A leucine lies near the end of a helix, its greasy side chain exposed on a surface dotted with lysines. It belongs to our target, a putative pre-16S rRNA nuclease from Candidatus Daviesbacteria, or possibly one domain of it. Facing it is a 93-residue helical minibinder. All structures and binding changes here are computed, and none comes from a laboratory measurement.

Target: MKYLGVDFGLKKIGLAISEGSFATPFEVLHIKNKKDALQKILQVVEKEEINEIIMGLPDSGIRFKILKFANKLRLIASVKIVEETLTSHNAKRQMIETGLGKKKRTEEDAYSAALILQDYLDNL

Starting binder: NENILKLFFSYMSAEILENIAEVVEVKLSRSKKKSKEEIKQIIVQVLQRYEPAFGGPEEEIDEENFDIDYFISQLENGGVDPRLIKRLKKLIQ

Backbone model:
């Protein structure tokens, strides 16, 4: 069973991957629009043979956009939504934005996706 | 297939039909070969993923007898963006 963890953002999408009980950061997608995001995620799903997408849902202003995008993703793979606390998600992103260089900041979106996926896997 | 698809499309909102059309477009754009059989397979796969609780088909759709023209007409009748439909038609040719 191969999983893809997704930390959705309007400009960047963090990805993590797992074949078992351990999630690892995989990639950060820089996206132009929702169609571009769908194309890039489909490419990863097909290439890495993903069985299930685990998508984080923060308590934030973009919840509706995430849910609408998840509905598109359900047409290409199985999707599970994982609720995030606003405090935990924002704290991680603040650390990335303020305490790290540009390269590390890009990698941290993939790390955030790995934390989302790992939490899901730990509660199976 | 006719009765299954007729029932399927009768419950579809324009938003759902647009999602289906967008995903089909993206999948067709990635194919290196676009035989008529491959196009039918892609469309049917997308339709089969729609859960029965939301009006999706509970029975297996027959890929070999799938009517691509009927599918396009249902998107048109359902109010899908004409520009998206035009792009789909080009990919299917």
């Amino acid at each position: 069973m191969k999983y893809l963890g997704v930390d959705f953002g309007l400009k960047k999408i963090g990805l993590a991957i797992s074949e078992g009980s351990f999630a690892t950061p995989f990639e950060v997608l820089h996206i132009k629009n929702k169609k571009d995001a769908l194309q890039k995620i489909l490419q990863v799903v097909e290439k890495e043979e993903i069985n299930e997408i685990i998508m984080g849902l923060p308590d934030s202003g973009i919840r509706f956009k995430i849910l609408k995008f998840a509905n598109k993703l359900r047409l290409i793979a199985s999707v599970k939504i994982v609720e995030e606390t606003l405090t935990s998600h924002n704290a991680k992103r603040q650390m990335i934005e303020t305490g790290l260089g540009k390269k590390k900041r890009t990698e941290e979106d993939a790390y955030s996706a790995a934390l989302i996926l790992q939490d899901y896997l730990d509660n199976l | 297939n006719e009765n299954i698809l007729k029932l399927f499309f009768s419950y579809m909102s324009a938003e759902i039909l647009e999602n289906i059309a967008e995903v089909v477009e993206v999948k067709l754009s990635r194919s290196k070969k676009k035989s008529k059989e491959e196009i039918k397979q892609i469309i049917v796969q997308v339709l089969q993923r729609y859960e029965p609780a939301f009006g999706g088909p509970e029975e297996e759709i027959d890929e070999e007898n799938f009517d691509i023209d009927y599918f396009i007409s249902q998107l048109e009748n359902g109010g899908v963006d004409p520009r998206l439909i035009k792009r789909l038609k080009k990919l299917i040719q």

At the outset, binder helix 2 runs past target Lys35, Leu38, Leu42 and Lys72, while helix 3 meets the leucine, Leu75, and the loop beyond it. Each mutant changes the binder and is compared with the baseline, the best design so far.

## Mutant 1

Problem: Would E15R+E25D+V26L be predicted to bind less well than the baseline?

Solution: Yes, far less well. In the baseline, Glu15 and Glu25 form salt bridges with target Lys68 and Lys35, and Val26 rests on target Leu38 and Gln39. Arginine facing Lys68 could turn attraction into repulsion, but the mutant cannot be placed reliably enough to tell.

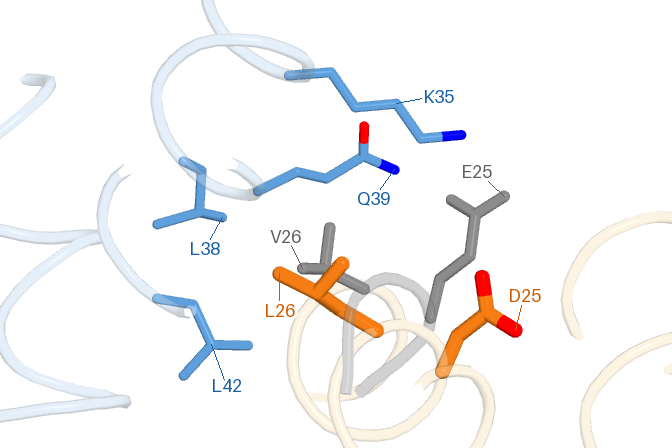
V26L and E25D near target Lys35, Leu38 and Gln39, with old side chains gray, new ones orange and target residues blue. Here and below, any dashes link polar atoms that lie close in one sampled model; the text goes by what most predictions agree on, which may be fewer bonds.

## Mutant 2

Problem: Any predicted binding penalty from E25D+K27Y+E64K?

Solution: None; it's a bonus, and this becomes the baseline. Lys27 only grazed the target, whereas Tyr27 lies against target Leu42, plausibly a better partner for a ring than for a charge. Asp25 keeps the salt bridge to target Lys35, which also gains a hydrogen bond from binder Ser29. Loop position 64 stays clear of the target.

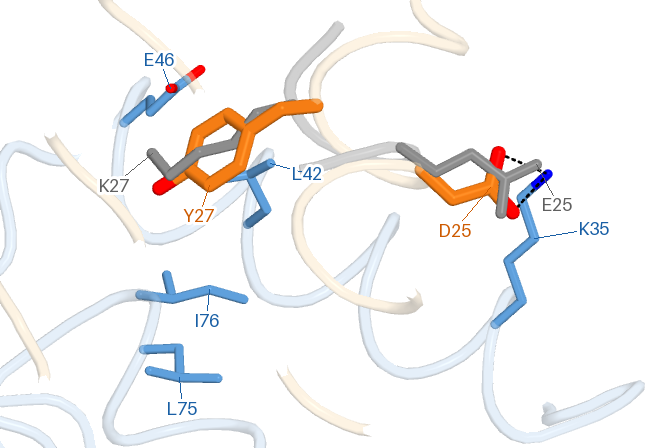
K27Y and E25D near target Lys35, Leu42 and Glu46.

## Mutant 3

Problem: Is binding expected to improve with E18Q+Q45K?

Solution: Yes, and both changes carry forward. Neither position touches the target steadily, before or after. Binder Ile20 now settles against target Leu75, but the contacts do not explain how these changes help.

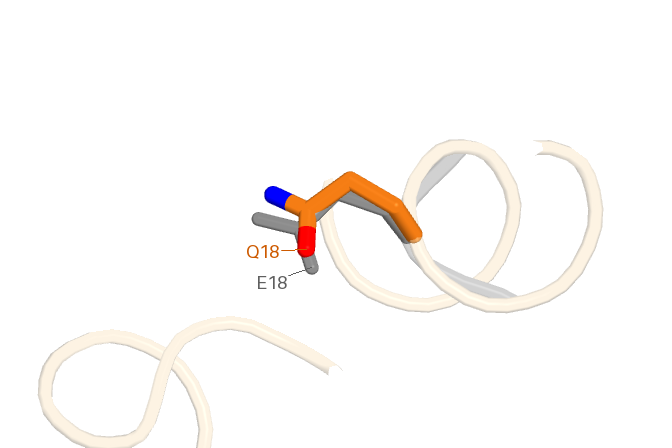
E18Q, with no target residue close enough to draw.

## Mutant 4

Problem: Would S29Q+R49W weaken predicted binding?

Solution: Yes, greatly, and no dependable pose emerges. Baseline Ser29 hydrogen-bonds to target Lys35, while Arg49 lies across target Leu75 and Ile76 and bonds to the latter's backbone. A rigid tryptophan probably cannot copy arginine's flexible reach, though Gln29 may share the blame.

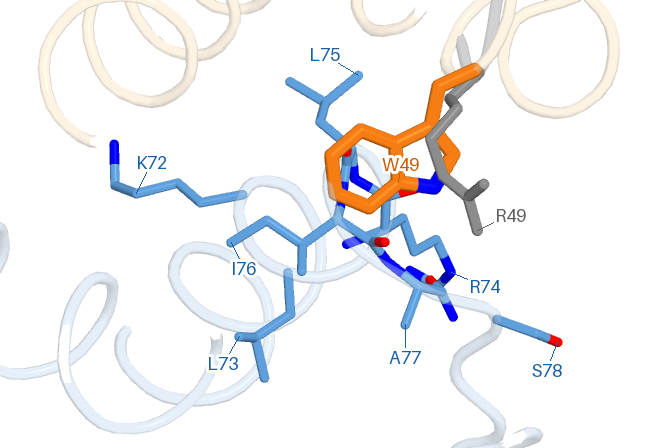
R49W overlaid on the baseline pose, near target Leu75, Ile76 and Ala77.

## Mutant 5

Problem: Does I20V+Y50F+F54Y carry a predicted binding cost?

Solution: No, it brings a gain and becomes the baseline. Phe54 had no lasting contact, but Tyr54 packs against target Asn71 and Leu75 and hydrogen-bonds to the Asn71 backbone. The added hydroxyl is a likely contributor, though it is not tested alone. Val20 eases away from Leu75, and position 50 still only brushes it.

Elsewhere, binder Glu22 and Val23 gain packing on target Lys72 and Ile76, respectively. Binder Arg49 leaves Ile76 and bonds to the backbone of target Arg74.

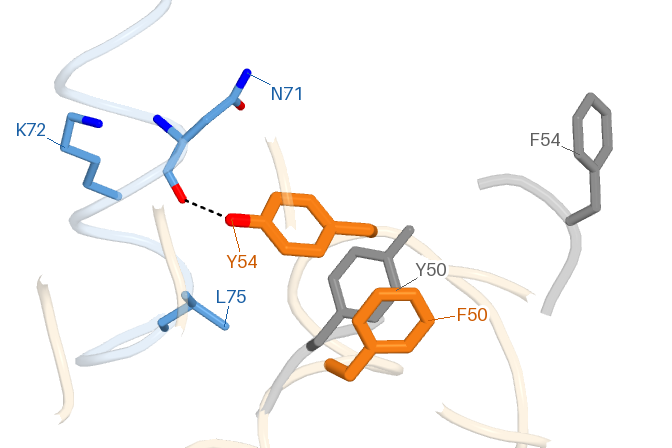
F54Y and Y50F near target Asn71 and Leu75, with the old binder overlaid on the new pose.

## Mutant 6

Problem: Does the modelled binder hold the target better with E22N+S29L?

Solution: No, far worse. Baseline Glu22 forms salt bridges with target Lys34 and Lys72, which neutral asparagine cannot do. Leucine likewise cannot supply Ser29's hydrogen bond to target Lys35. Either loss could matter, and the mutant's position is too uncertain to inspect.

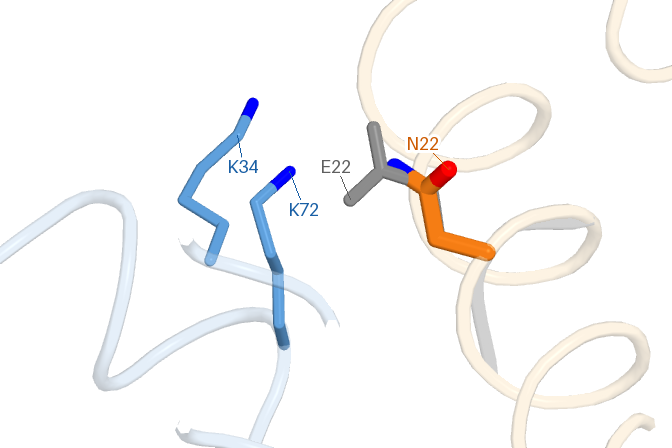
E22N overlaid on the baseline pose, near target Lys34 and Lys72.

## Mutant 7

Problem: Would V23T+V46I+R49K be expected to bind less well?

Solution: Yes, much less well, with no trustworthy pose. The changes look conservative, but all three baseline residues touch target Leu75. Threonine brings polarity to a greasy patch and isoleucine adds bulk. Lysine keeps the charge but lacks arginine's broad hydrogen-bonding head, which may be needed at the backbone of target Arg74 and Ala77.

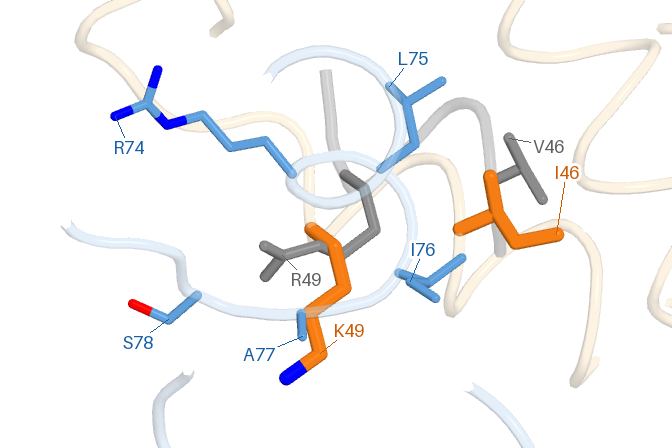
R49K and V46I near target Arg74, Leu75 and Ala77.

## Mutant 8

Problem: Any computed penalty from S29F+V46F+R49W?

Solution: Yes, a heavy one, and the binder finds no reliable placement. Large rings replace Ser29 at target Lys35, and Val46 and Arg49 at target Leu75. Crowding and lost hydrogen bonds are both plausible causes.

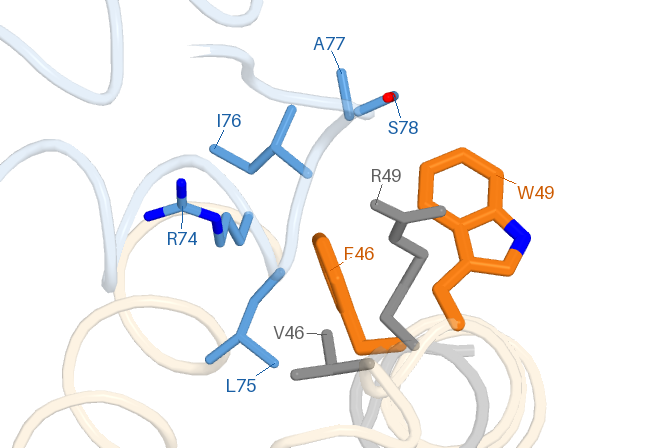
R49W and V46F overlaid on the baseline pose, near target Arg74, Leu75 and Ala77.

## Mutant 9

Problem: Is predicted binding better with D25E+F66L?

Solution: No, about the same, so the baseline stays. The longer Glu25 still pairs with target Lys35, although binder Ser29 loses its hydrogen bond there. Loop position 66 remains out of contact. Either acid seems to serve at 25, which suggests Asp25 is not the main source of mutant 2's gain.

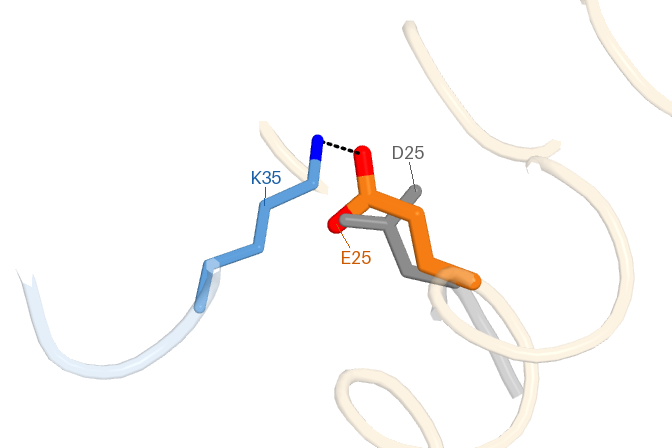
D25E beside target Lys35.

## Mutant 10

Problem: Would E22S+Y27W bind less well in the model?

Solution: Yes, by a wide margin. Trp27 keeps tyrosine's contact with target Leu42 and extends to target Glu46, but short, neutral Ser22 gives up the salt bridges to target Lys34 and Lys72. Binder Asn19 also loses its hydrogen bond to Lys72, and Val23 and Val46 lose packing. The missing acid is a likely cause.

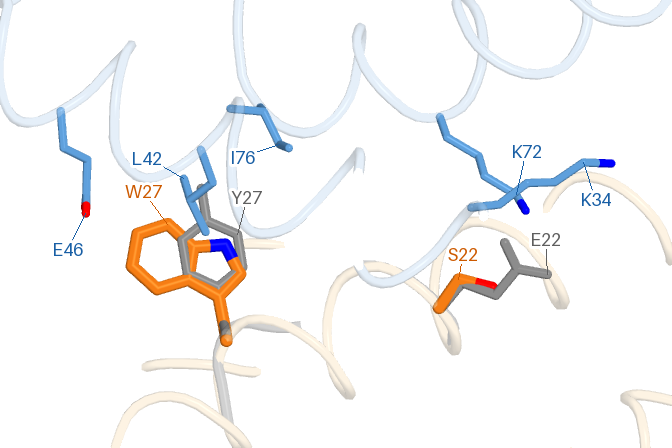
Y27W and E22S near target Lys34, Leu42, Glu46 and Lys72.

## Mutant 11

Problem: Is a binding penalty predicted for Y27L+R30Y+Y54H?

Solution: Yes, a penalty. Leu27 still covers target Leu42. Tyr30, however, touches target Gln43, abandoning arginine's packing on Leu42 and its salt bridge to target Glu46. The smaller His54 lets go of target Asn71 and Leu75, and binder Glu22 loses target Lys34. The cost may be spread across these losses.

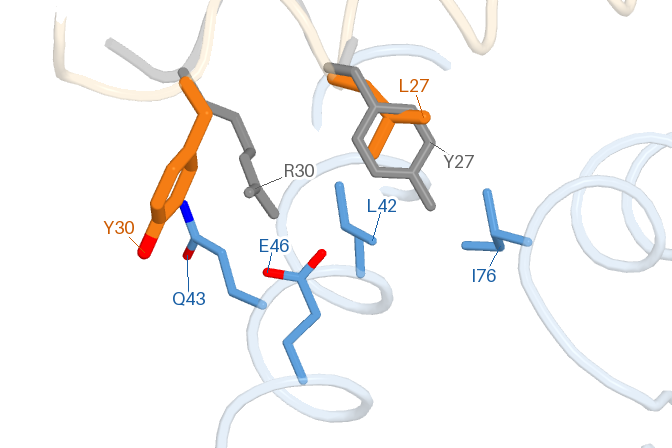
R30Y and Y27L near target Leu42, Gln43 and Glu46.

## Mutant 12

Problem: Does E15D+E22T strengthen computed binding?

Solution: No, it weakens it sharply. Glu15 by now only skims target Lys68, so Asp15 has little contact to lose. Thr22 still leans on target Lys72 but cannot form salt bridges, again pointing to the charge at 22. Binder Ala53 and Tyr54 also part from target Arg74 and Asn71.

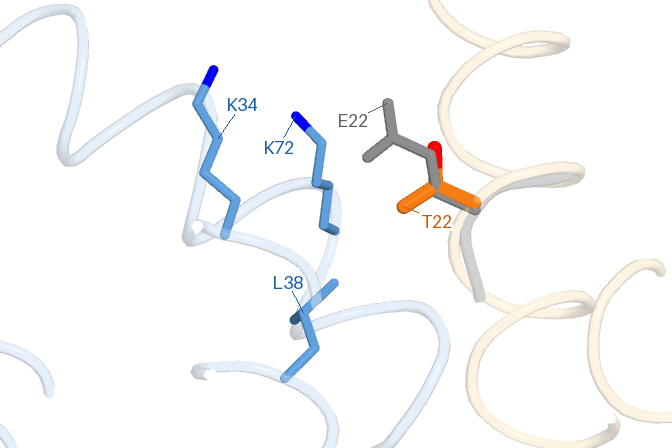
E22T near target Lys34, Leu38 and Lys72.

## Mutant 13

Problem: Would E22D+V26H+F50Y be predicted to bind less well?

Solution: Yes, far less well. Asp22 keeps the salt bridge to target Lys72 but loses Lys34, so length may matter alongside charge. Unlike valine, the bulkier, more polar His26 misses target Leu38, touching Gln39 and Leu42 instead, and binder Arg30 comes off Leu42. Position 50 just grazes target Leu75 with either ring.

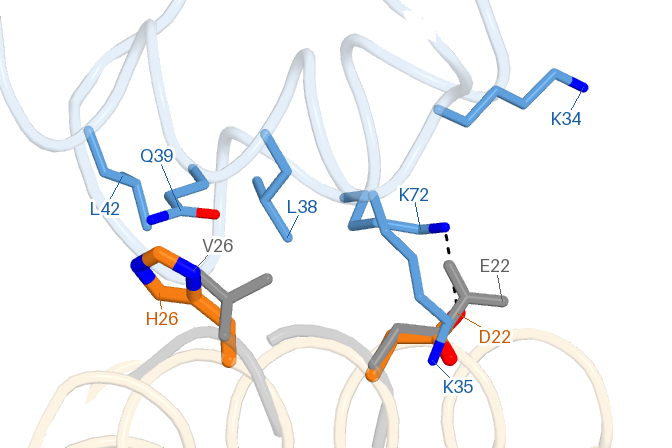
V26H and E22D near target Lys34, Leu38, Leu42 and Lys72.

## Mutant 14

Problem: Any expected binding cost from N19K+V23M+D25E?

Solution: Yes, a large one, leaving no dependable pose. Baseline Asn19 hydrogen-bonds to target Lys72, which a lysine might repel. Methionine may overfill Val23's seat on target Leu75 and Ile76. Glu25 is the least likely culprit, since mutant 9 tolerates it.

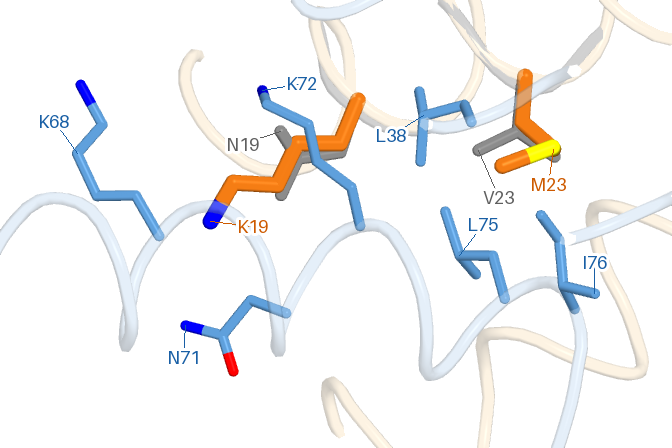
N19K and V23M overlaid on the baseline pose, near target Lys72, Leu75 and Ile76.

## Mutant 15

Problem: Is the binder modelled to bind better with R30M+V46F+R87M?

Solution: No, much worse. Met30 packs against target Gln39, Leu42 and Gln43 but forfeits the salt bridge to target Glu46. Phe46, though larger than valine, hardly reaches target Leu75. Met87 removes a positive charge near target Lys35, yet any relief appears to be outweighed.

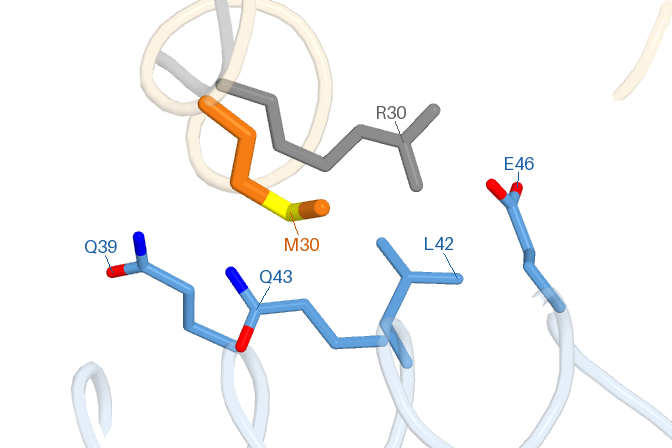
R30M near target Gln39, Leu42, Gln43 and Glu46.

## Mutant 16

Problem: Would E2D+L88I lower predicted binding?

Solution: No, it stays about level, and the baseline stands. These mild changes lie in binder helices 1 and 5, and neither position has a lasting target contact before or after.

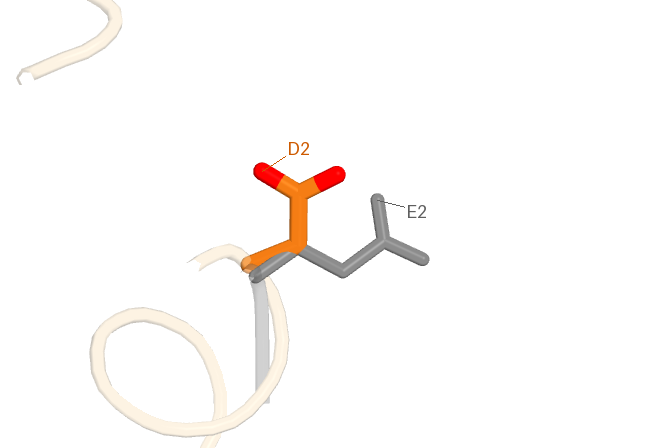
E2D, with no target residue within drawing range.

## Mutant 17

Problem: Does D25T+V46A+R49A incur a computed binding penalty?

Solution: Yes, a severe one, with no reliable pose. Threonine cannot make Asp25's salt bridge to target Lys35. The alanines strip away side chains that cover target Leu75, along with Arg49's bonds to the target backbone. Trimming this region seems no more helpful than enlarging it, though the changes cannot be separated.

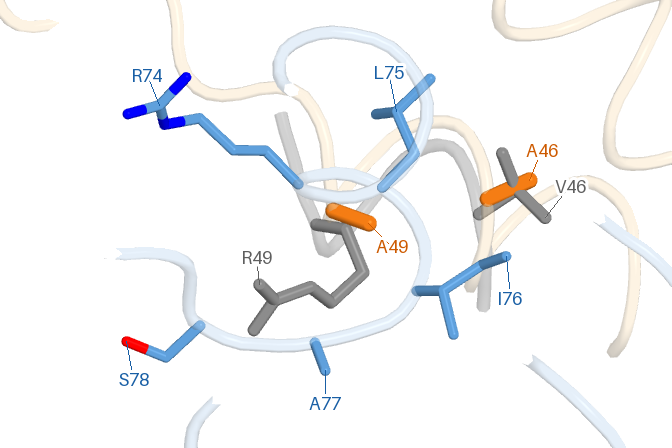
R49A and V46A overlaid on the baseline pose, near target Arg74, Leu75 and Ala77.

## What the target wants

The best design is mutant 5, which carries E18Q+I20V+E25D+K27Y+Q45K+Y50F+F54Y+E64K. It is predicted to bind far better than the starting binder, and its interface is modelled with confidence.

Final binder: NENILKLFFSYMSAEILQNVAEVVDVYLSRSKKKSKEEIKQIIVKVLQRFEPAYGGPEEEIDEKNFDIDYFISQLENGGVDPRLIKRLKKLIQ

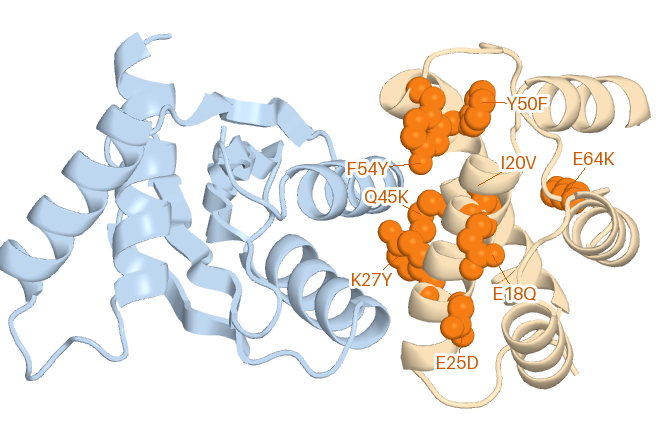
The final complex, with the target pale blue, the binder pale orange and side chains that differ from the start as orange spheres.

Every mutant combines changes, so preferences at single positions are inferences. Around target Leu75, the predictions favor compact hydrophobic residues, binder Val23 and Val46, flanked by side chains that both pack and hydrogen-bond to the target backbone: Arg49 at target Arg74 and Ala77, and Tyr54 at target Asn71.

Along binder helix 2, they favor a long acid, Glu22, between target Lys34 and Lys72, with neutral, polar Asn19 beside it. Target Lys35 accepts either acid at 25, with small Ser29 nearby. Val26 covers target Leu38, Tyr27 covers target Leu42, and Arg30 both packs on Leu42 and pairs with target Glu46.

The predictions argue against shortening or neutralizing binder Glu22, replacing Arg30 or Arg49, resizing the interface valines, or pointing new positive charges at the target's lysines.